The target is a ricin B lectin domain-containing protein from Agaricaceae.

Target sequence: MLFRTSLHFIATALSAVAASPAAHGRPHKLAPGLYRINNHAAGTWARNTPGPGHQGPWRSMIIMTTDAITGYQVWNISHYEEGYMIRNHGSGNLAFSTGHEGNLVEGFSDSLTKWYIEPAGGDSYKIQYPNRDLVWTLANVDDFWKTVALEPAQGTDSQLFQFTY

Starting minibinder: MLKEILELLKKLAKNNPEEFKEALKIVLELIPKKKDESLLDEVFEFMQSLSPEEGEKFYDVLAEFIVDRYDDNRRRRRRRRR

All structures and outcomes here were predicted by computer, and none was tested experimentally.

## Step 1: positions 59, 60 and 74

The binder received histidine in place of Tyr59, alanine in place of Asp60 and isoleucine in place of Arg74. Tyr59 had lain along target residues 59–61 and hydrogen-bonded to Glu106, while Asp60 and Arg74 had paired with the target's Arg59 and Glu151. The result scored below the starting design. Histidine kept tyrosine's contacts, so the loss of both salt bridges was the likelier cause.

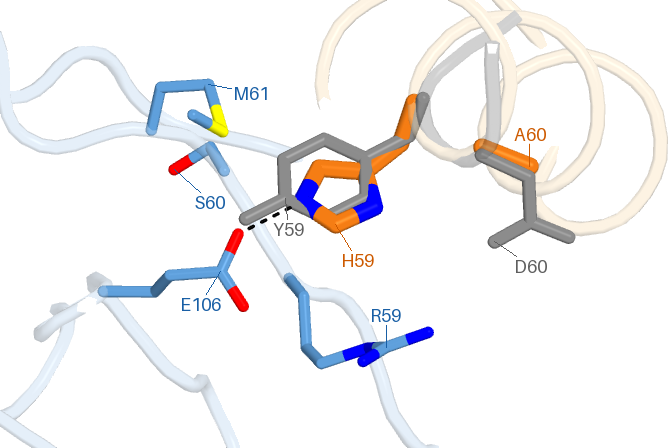
Tyr59 to histidine and Asp60 to alanine near target Arg59, Met61 and Glu106, with old side chains gray, new ones orange and target residues blue. In every panel, a dashed line is a polar contact in that particular model; the discussion ignores those that don't recur across predictions.

## Step 2: positions 60, 70 and 77

Serine went in place of Asp60, histidine in place of Tyr70 and lysine in place of Arg77. Asp60 had its salt bridge, Tyr70 had touched the target's Ala139, Asn140, Ala149 and Glu151, and Arg77 had no steady partner. Predicted affinity was about the same, and the starting design stayed. New hydrogen bonds, from His70 to target Thr147 and from Lys77 to the Ala139 backbone, may have offset the lost salt bridge and bond to Glu151.

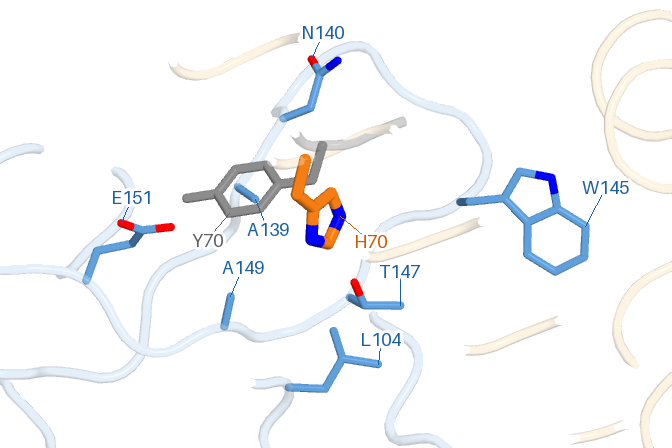
Tyr70 to histidine near target Ala139, Thr147 and Glu151.

## Step 3: positions 40 and 41

This step put arginine in place of both Leu40, which had rested against the target's Phe144 and Trp145, and Asp41, which had paired with its Arg47. The mutations were predicted to impair binding severely. The binder could no longer be placed reliably, so any explanation is tentative, but charge had been added beside an aromatic patch and an attraction to Arg47 had probably become a repulsion.

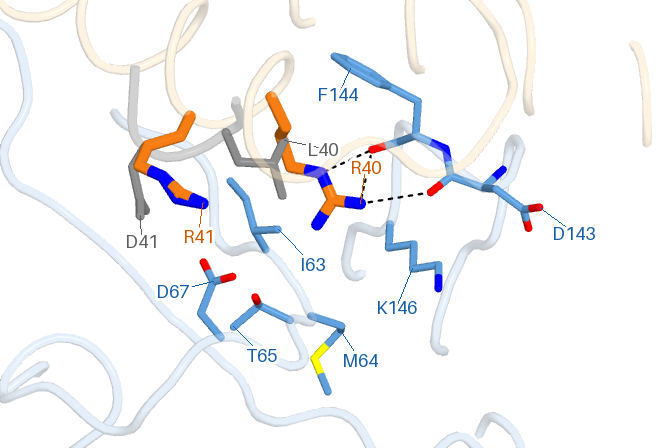
Leu40 and Asp41 to arginine near target Ile63, Asp67 and Phe144.

## Step 4: position 67

The binder took tyrosine in place of Val67, whose only partner had been the target's Leu104. Predicted affinity was far higher, making this the best design so far. Tyrosine kept that contact and added a hydrogen bond to the Leu104 backbone, while binder Arg77 gained a salt bridge with target Glu151. A larger side chain with a polar tip apparently suited this spot.

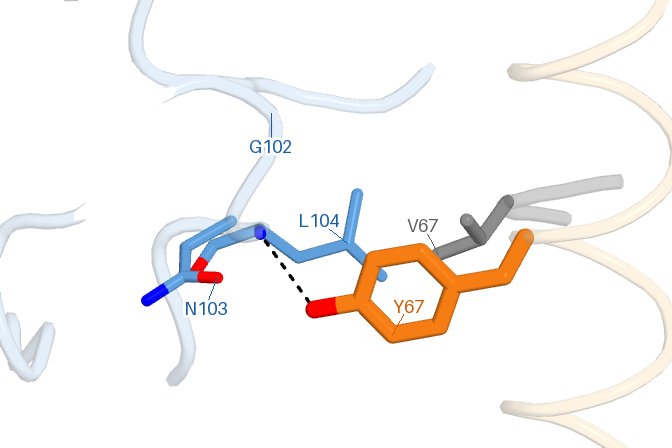
Val67 to tyrosine beside target Gly102, Asn103 and Leu104.

## Step 5: positions 32 and 40

Next came alanine in place of Pro32 and glutamine in place of Leu40, both of which had touched the target's Phe144 and Trp145. The pair was superior by the score and was carried forward. Gln40 reached both rings and Ala32 only Phe144, while binder Lys35 and Phe44 gained contacts with Phe144 and Trp145, respectively. The helices may have settled better around the rings, though neither mutation could be credited alone.

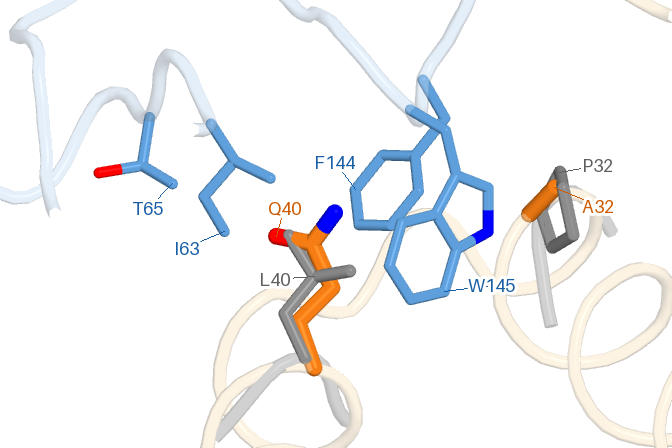
Leu40 to glutamine and Pro32 to alanine beside target Phe144 and Trp145.

## Step 6: positions 62 and 73

Phenylalanine was tried in place of Leu62, which had touched the target's Met61 and Trp145, with arginine in place of Asn73, which had grazed its Ala139 and Asn140. The combination was expected to hurt binding and was dropped. Phe62 kept leucine's partners and Arg73 leaned on Asn140, while binder Phe44 lost Met61. These shifts did not reveal which mutation was responsible.

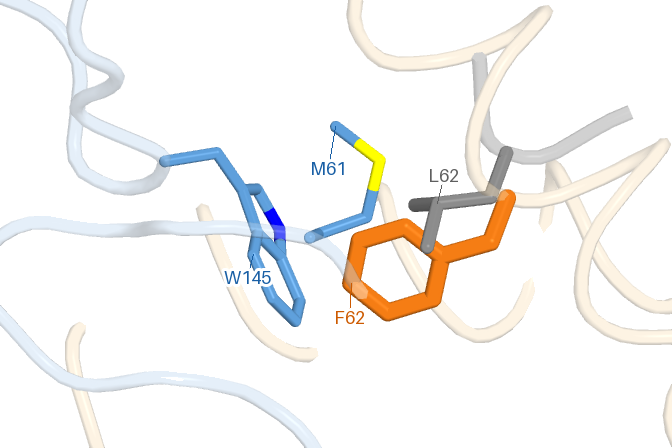
Leu62 to phenylalanine beside target Met61 and Trp145.

## Step 7: positions 48 and 66

The mutations were methionine in place of Gln48, a neighbour of the target's Pro50, and lysine in place of Ile66, which had sat among its Met61, Leu104, Trp145 and Thr147. This variant scored far below the best design so far. Met48 broadened its contacts, and Lys66 paired with target Glu106 but left Trp145, while binder Tyr59 lost its bond to Glu106. A charge within this hydrophobic cluster probably cost more than the salt bridge returned.

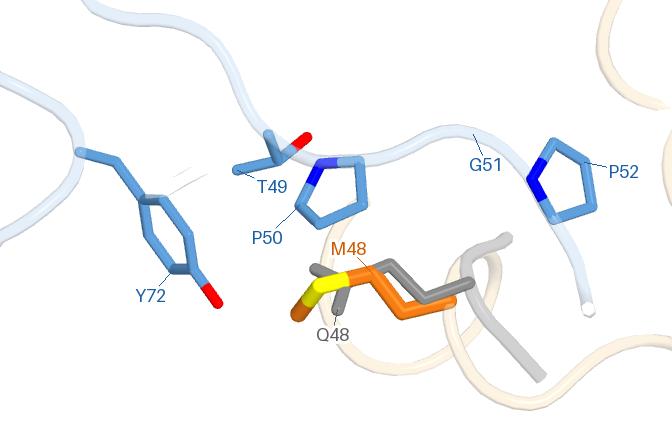
Gln48 to methionine near target Thr49, Pro50 and Tyr72.

## Step 8: positions 67 and 77

Phenylalanine went in place of Tyr67, which had bonded to the target's Leu104 backbone, and serine in place of Arg77, the partner of its Glu151. Predicted affinity was lower. Phe67 only brushed target Gly102, and Ser77 found no lasting contact. The missing hydroxyl, the missing salt bridge or both could have explained the decline.

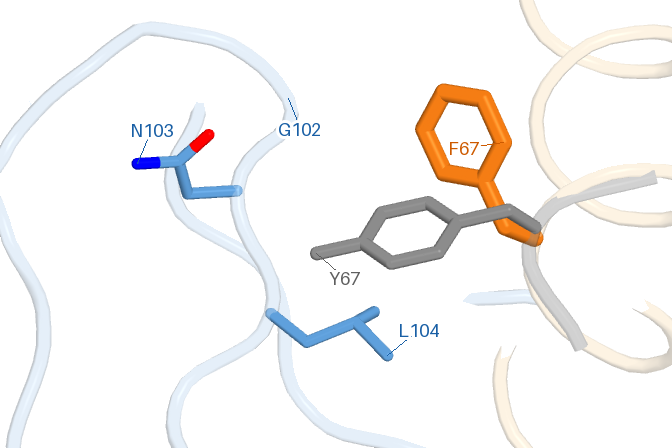
Tyr67 to phenylalanine near target Gly102 and Leu104.

## Step 9: position 73

This time arginine in place of Asn73, at the fringe of the target's Ala139 and Asn140, was the only mutation. It was inferior by the score. Arg73 met Asn140, but binder Ile66 and Tyr67 both lost target Leu104, suggesting that the long side chain nudged the helix away. It may therefore have accounted for step 6 as well.

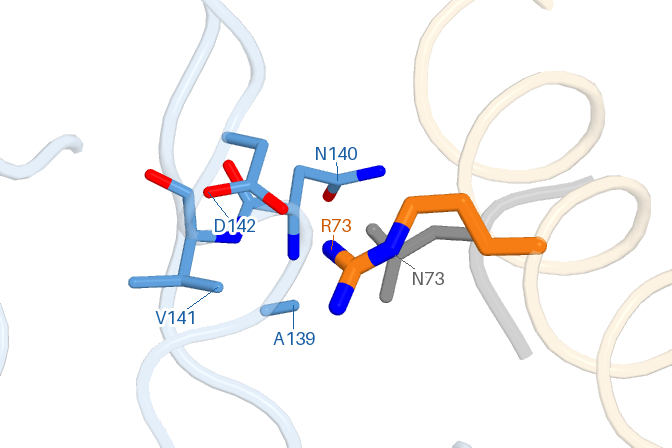
Asn73 to arginine near target Ala139 and Asn140.

## Step 10: positions 48, 59 and 62

The binder received glutamate in place of Gln48, serine in place of Tyr59 and phenylalanine in place of Leu62. On the target, Gln48 had touched Pro50, Tyr59 residues 59–61 and Glu106, and Leu62 Met61 and Trp145. Together the mutations were predicted to improve binding, and all were kept.

Glu48 paired with target Arg47 and hydrogen-bonded to Thr70, Ser59 bonded to the Pro50 backbone and met Trp58, and Phe62 extended to Thr49 and Ile63. Binder Glu37 lost its bonds to Thr66. Shrinking position 59 may have let the binder reseat, but no single mutation was shown to drive the gain.

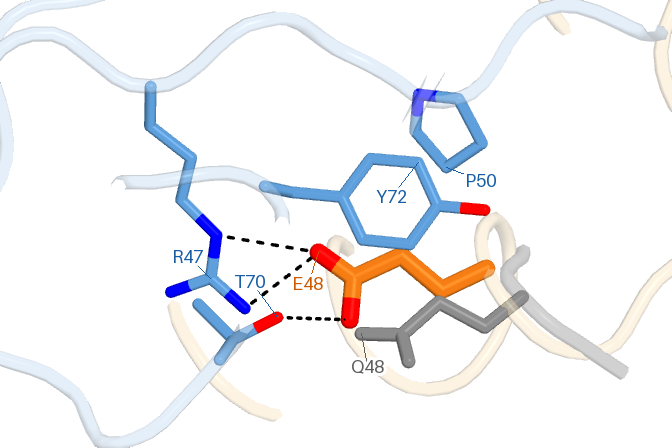
Gln48 to glutamate near target Arg47, Pro50, Thr70 and Tyr72, with the old binder laid onto the new pose.

## Step 11: position 70

Glutamine was put in place of Tyr70, which by then lay against the target's Gly102, Leu104 and Ala149 and bonded to the Gly102 backbone. The mutation scored below the best design so far. Gln70 made only glancing contacts. Since histidine had been tolerated in step 2, albeit with other mutations, a ring seemed useful here.

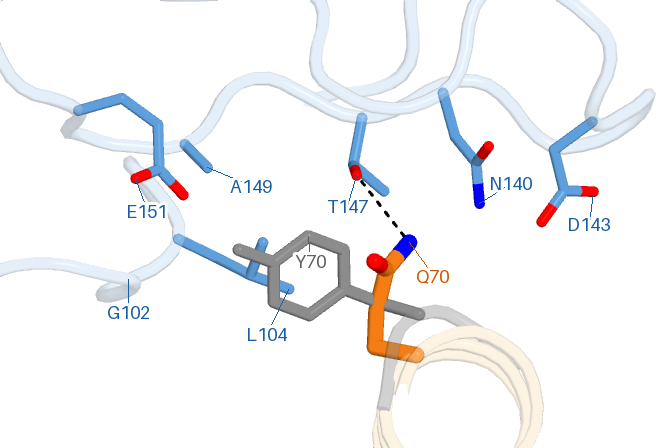
Tyr70 to glutamine near target Gly102, Leu104 and Ala149.

## Step 12: position 3

The first helix took glutamine in place of Lys3, which had no regular contact with the target. Predicted affinity was essentially unchanged, and the mutation was not kept. Glutamine also stayed clear of the interface, presumably explaining the indifference.

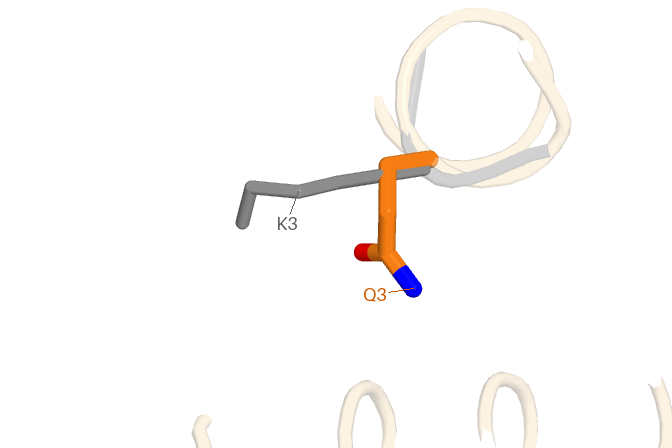
Lys3 to glutamine, with no target residue close enough to be drawn.

## Step 13: position 47

Leucine was tested in place of the binder's Met47, which had rested on the target's Thr49 and Pro50. It scored about level with the best design so far, and methionine stayed. Leucine only skimmed those residues, so close contact there seemed to matter little.

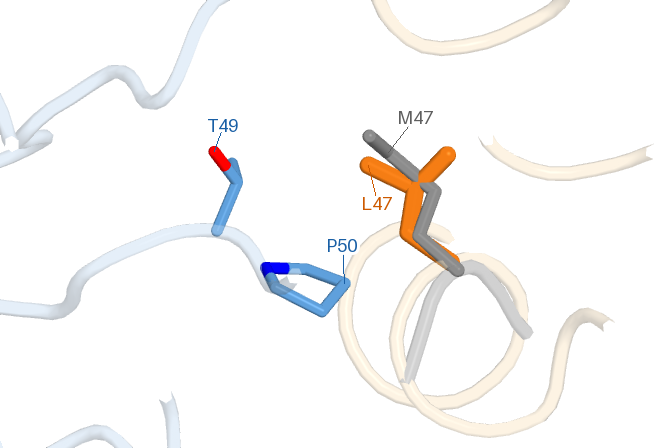
Met47 to leucine beside target Thr49 and Pro50.

## Step 14: positions 32, 40 and 74

This step combined isoleucine in place of Ala32, arginine in place of Gln40 and methionine in place of Arg74. Ala32 had touched the target's Phe144, Gln40 both Phe144 and Trp145, and Arg74 had been loosely near its Glu151. The set was expected to hurt binding greatly.

Ile32 reached both rings, Arg40 paired with target Asp67 and Met74 stayed marginal. However, binder Leu28 lost its backbone bond to Trp145, Ile31 and Lys35 lost ring contacts, and Glu37 and Asp41 came close to the like-charged Asp67. Extra bulk may have displaced the binder, consistent with arginine at 40 also faring poorly in step 3.

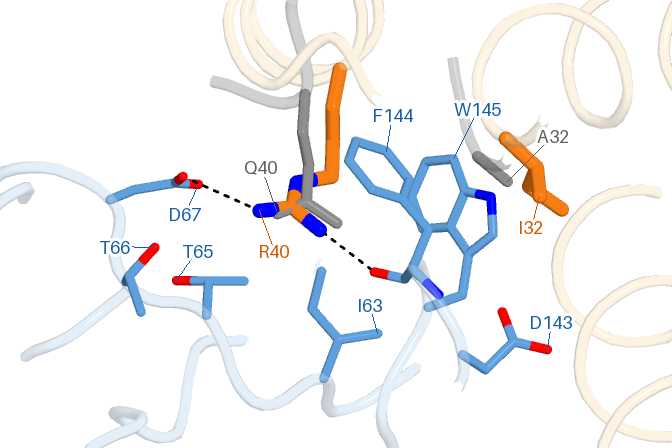
Gln40 to arginine and Ala32 to isoleucine near target Asp67, Phe144 and Trp145.

## Step 15: positions 28, 47 and 69

The binder took isoleucine in place of Leu28 and leucine in place of both Met47 and Arg69. On the target, Leu28 and Arg69 had flanked Trp145, Arg69 had also paired with Asp143, and Met47 had touched Thr49 and Pro50. Predicted affinity was lower. Ile28 preserved its contacts, and Leu47 alone had been neutral. That pointed tentatively to Leu69, which kept Trp145 but lost the salt bridge, even though binder Arg76 took over Asp143.

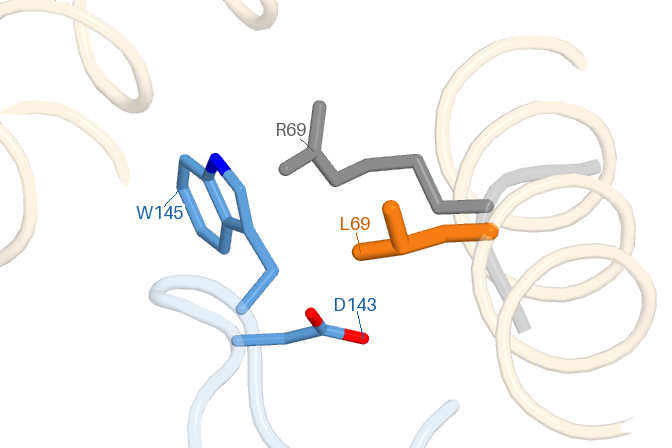
Arg69 to leucine beside target Asp143 and Trp145.

## Step 16: positions 62 and 67

Methionine went in place of Phe62, which had spanned the target's Thr49, Met61, Ile63 and Trp145, and tryptophan in place of Tyr67, which now touched Met61 and Leu104 and hydrogen-bonded to Glu106. The pair was inferior by the score. Met62 retained only Trp145 and Trp67 only Leu104, and binder Glu48 lost its salt bridge. Neither replacement appeared to fit as fully as its predecessor.

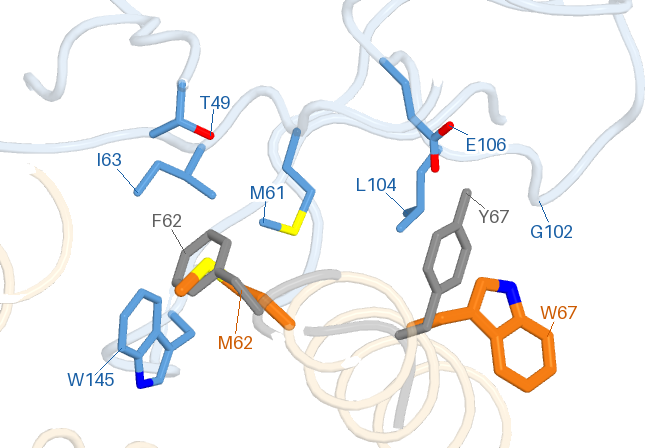
Tyr67 to tryptophan and Phe62 to methionine near target Met61, Leu104, Glu106 and Trp145.

## What the predictions favor

The best design overall came from step 10 and scored far above the start, with a confidently modelled interface. It carried Ala32, Gln40, Glu48, Ser59, Phe62 and Tyr67.

Final sequence: MLKEILELLKKLAKNNPEEFKEALKIVLELIAKKKDESLQDEVFEFMESLSPEEGEKFSDVFAEFIYDRYDDNRRRRRRRRR

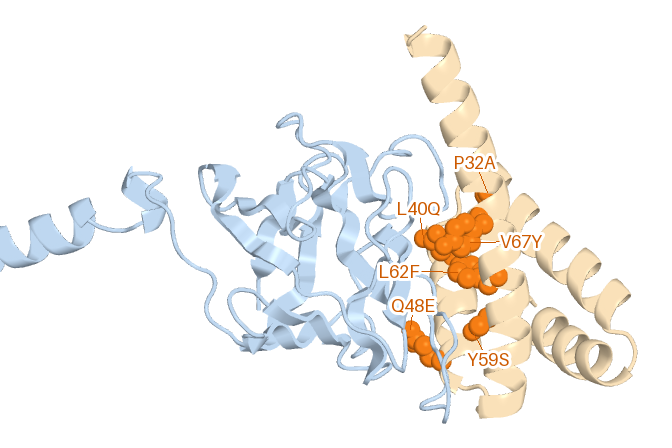
The final complex, with the target pale blue, the binder pale orange and side chains that differ from the start as orange spheres.

The predictions favored hydrophobic cover for the target's Phe144, Trp145, Met61 and Ile63, supplied by binder Leu28, Ile31, Phe44, Phe62, Phe65 and Ile66, with small Ala32 and neutral Gln40 alongside. Tyrosine at 67, able to both touch Leu104 and hydrogen-bond nearby, gave the clearest single gain, and a ring was also preferred at 70. Around this core, the favored design set acidic residues at 41 and 48 against target Arg47, arginine at 69 against Asp143, and a small serine at 59 against the Pro50 backbone.

Binder positions 3 and 47 tolerated the changes tried. The predictions argued against arginine at 73 and, from combined mutations only, against positive charge at 40, 41 or 66. A new salt bridge did not rescue designs that lost contact with Trp145.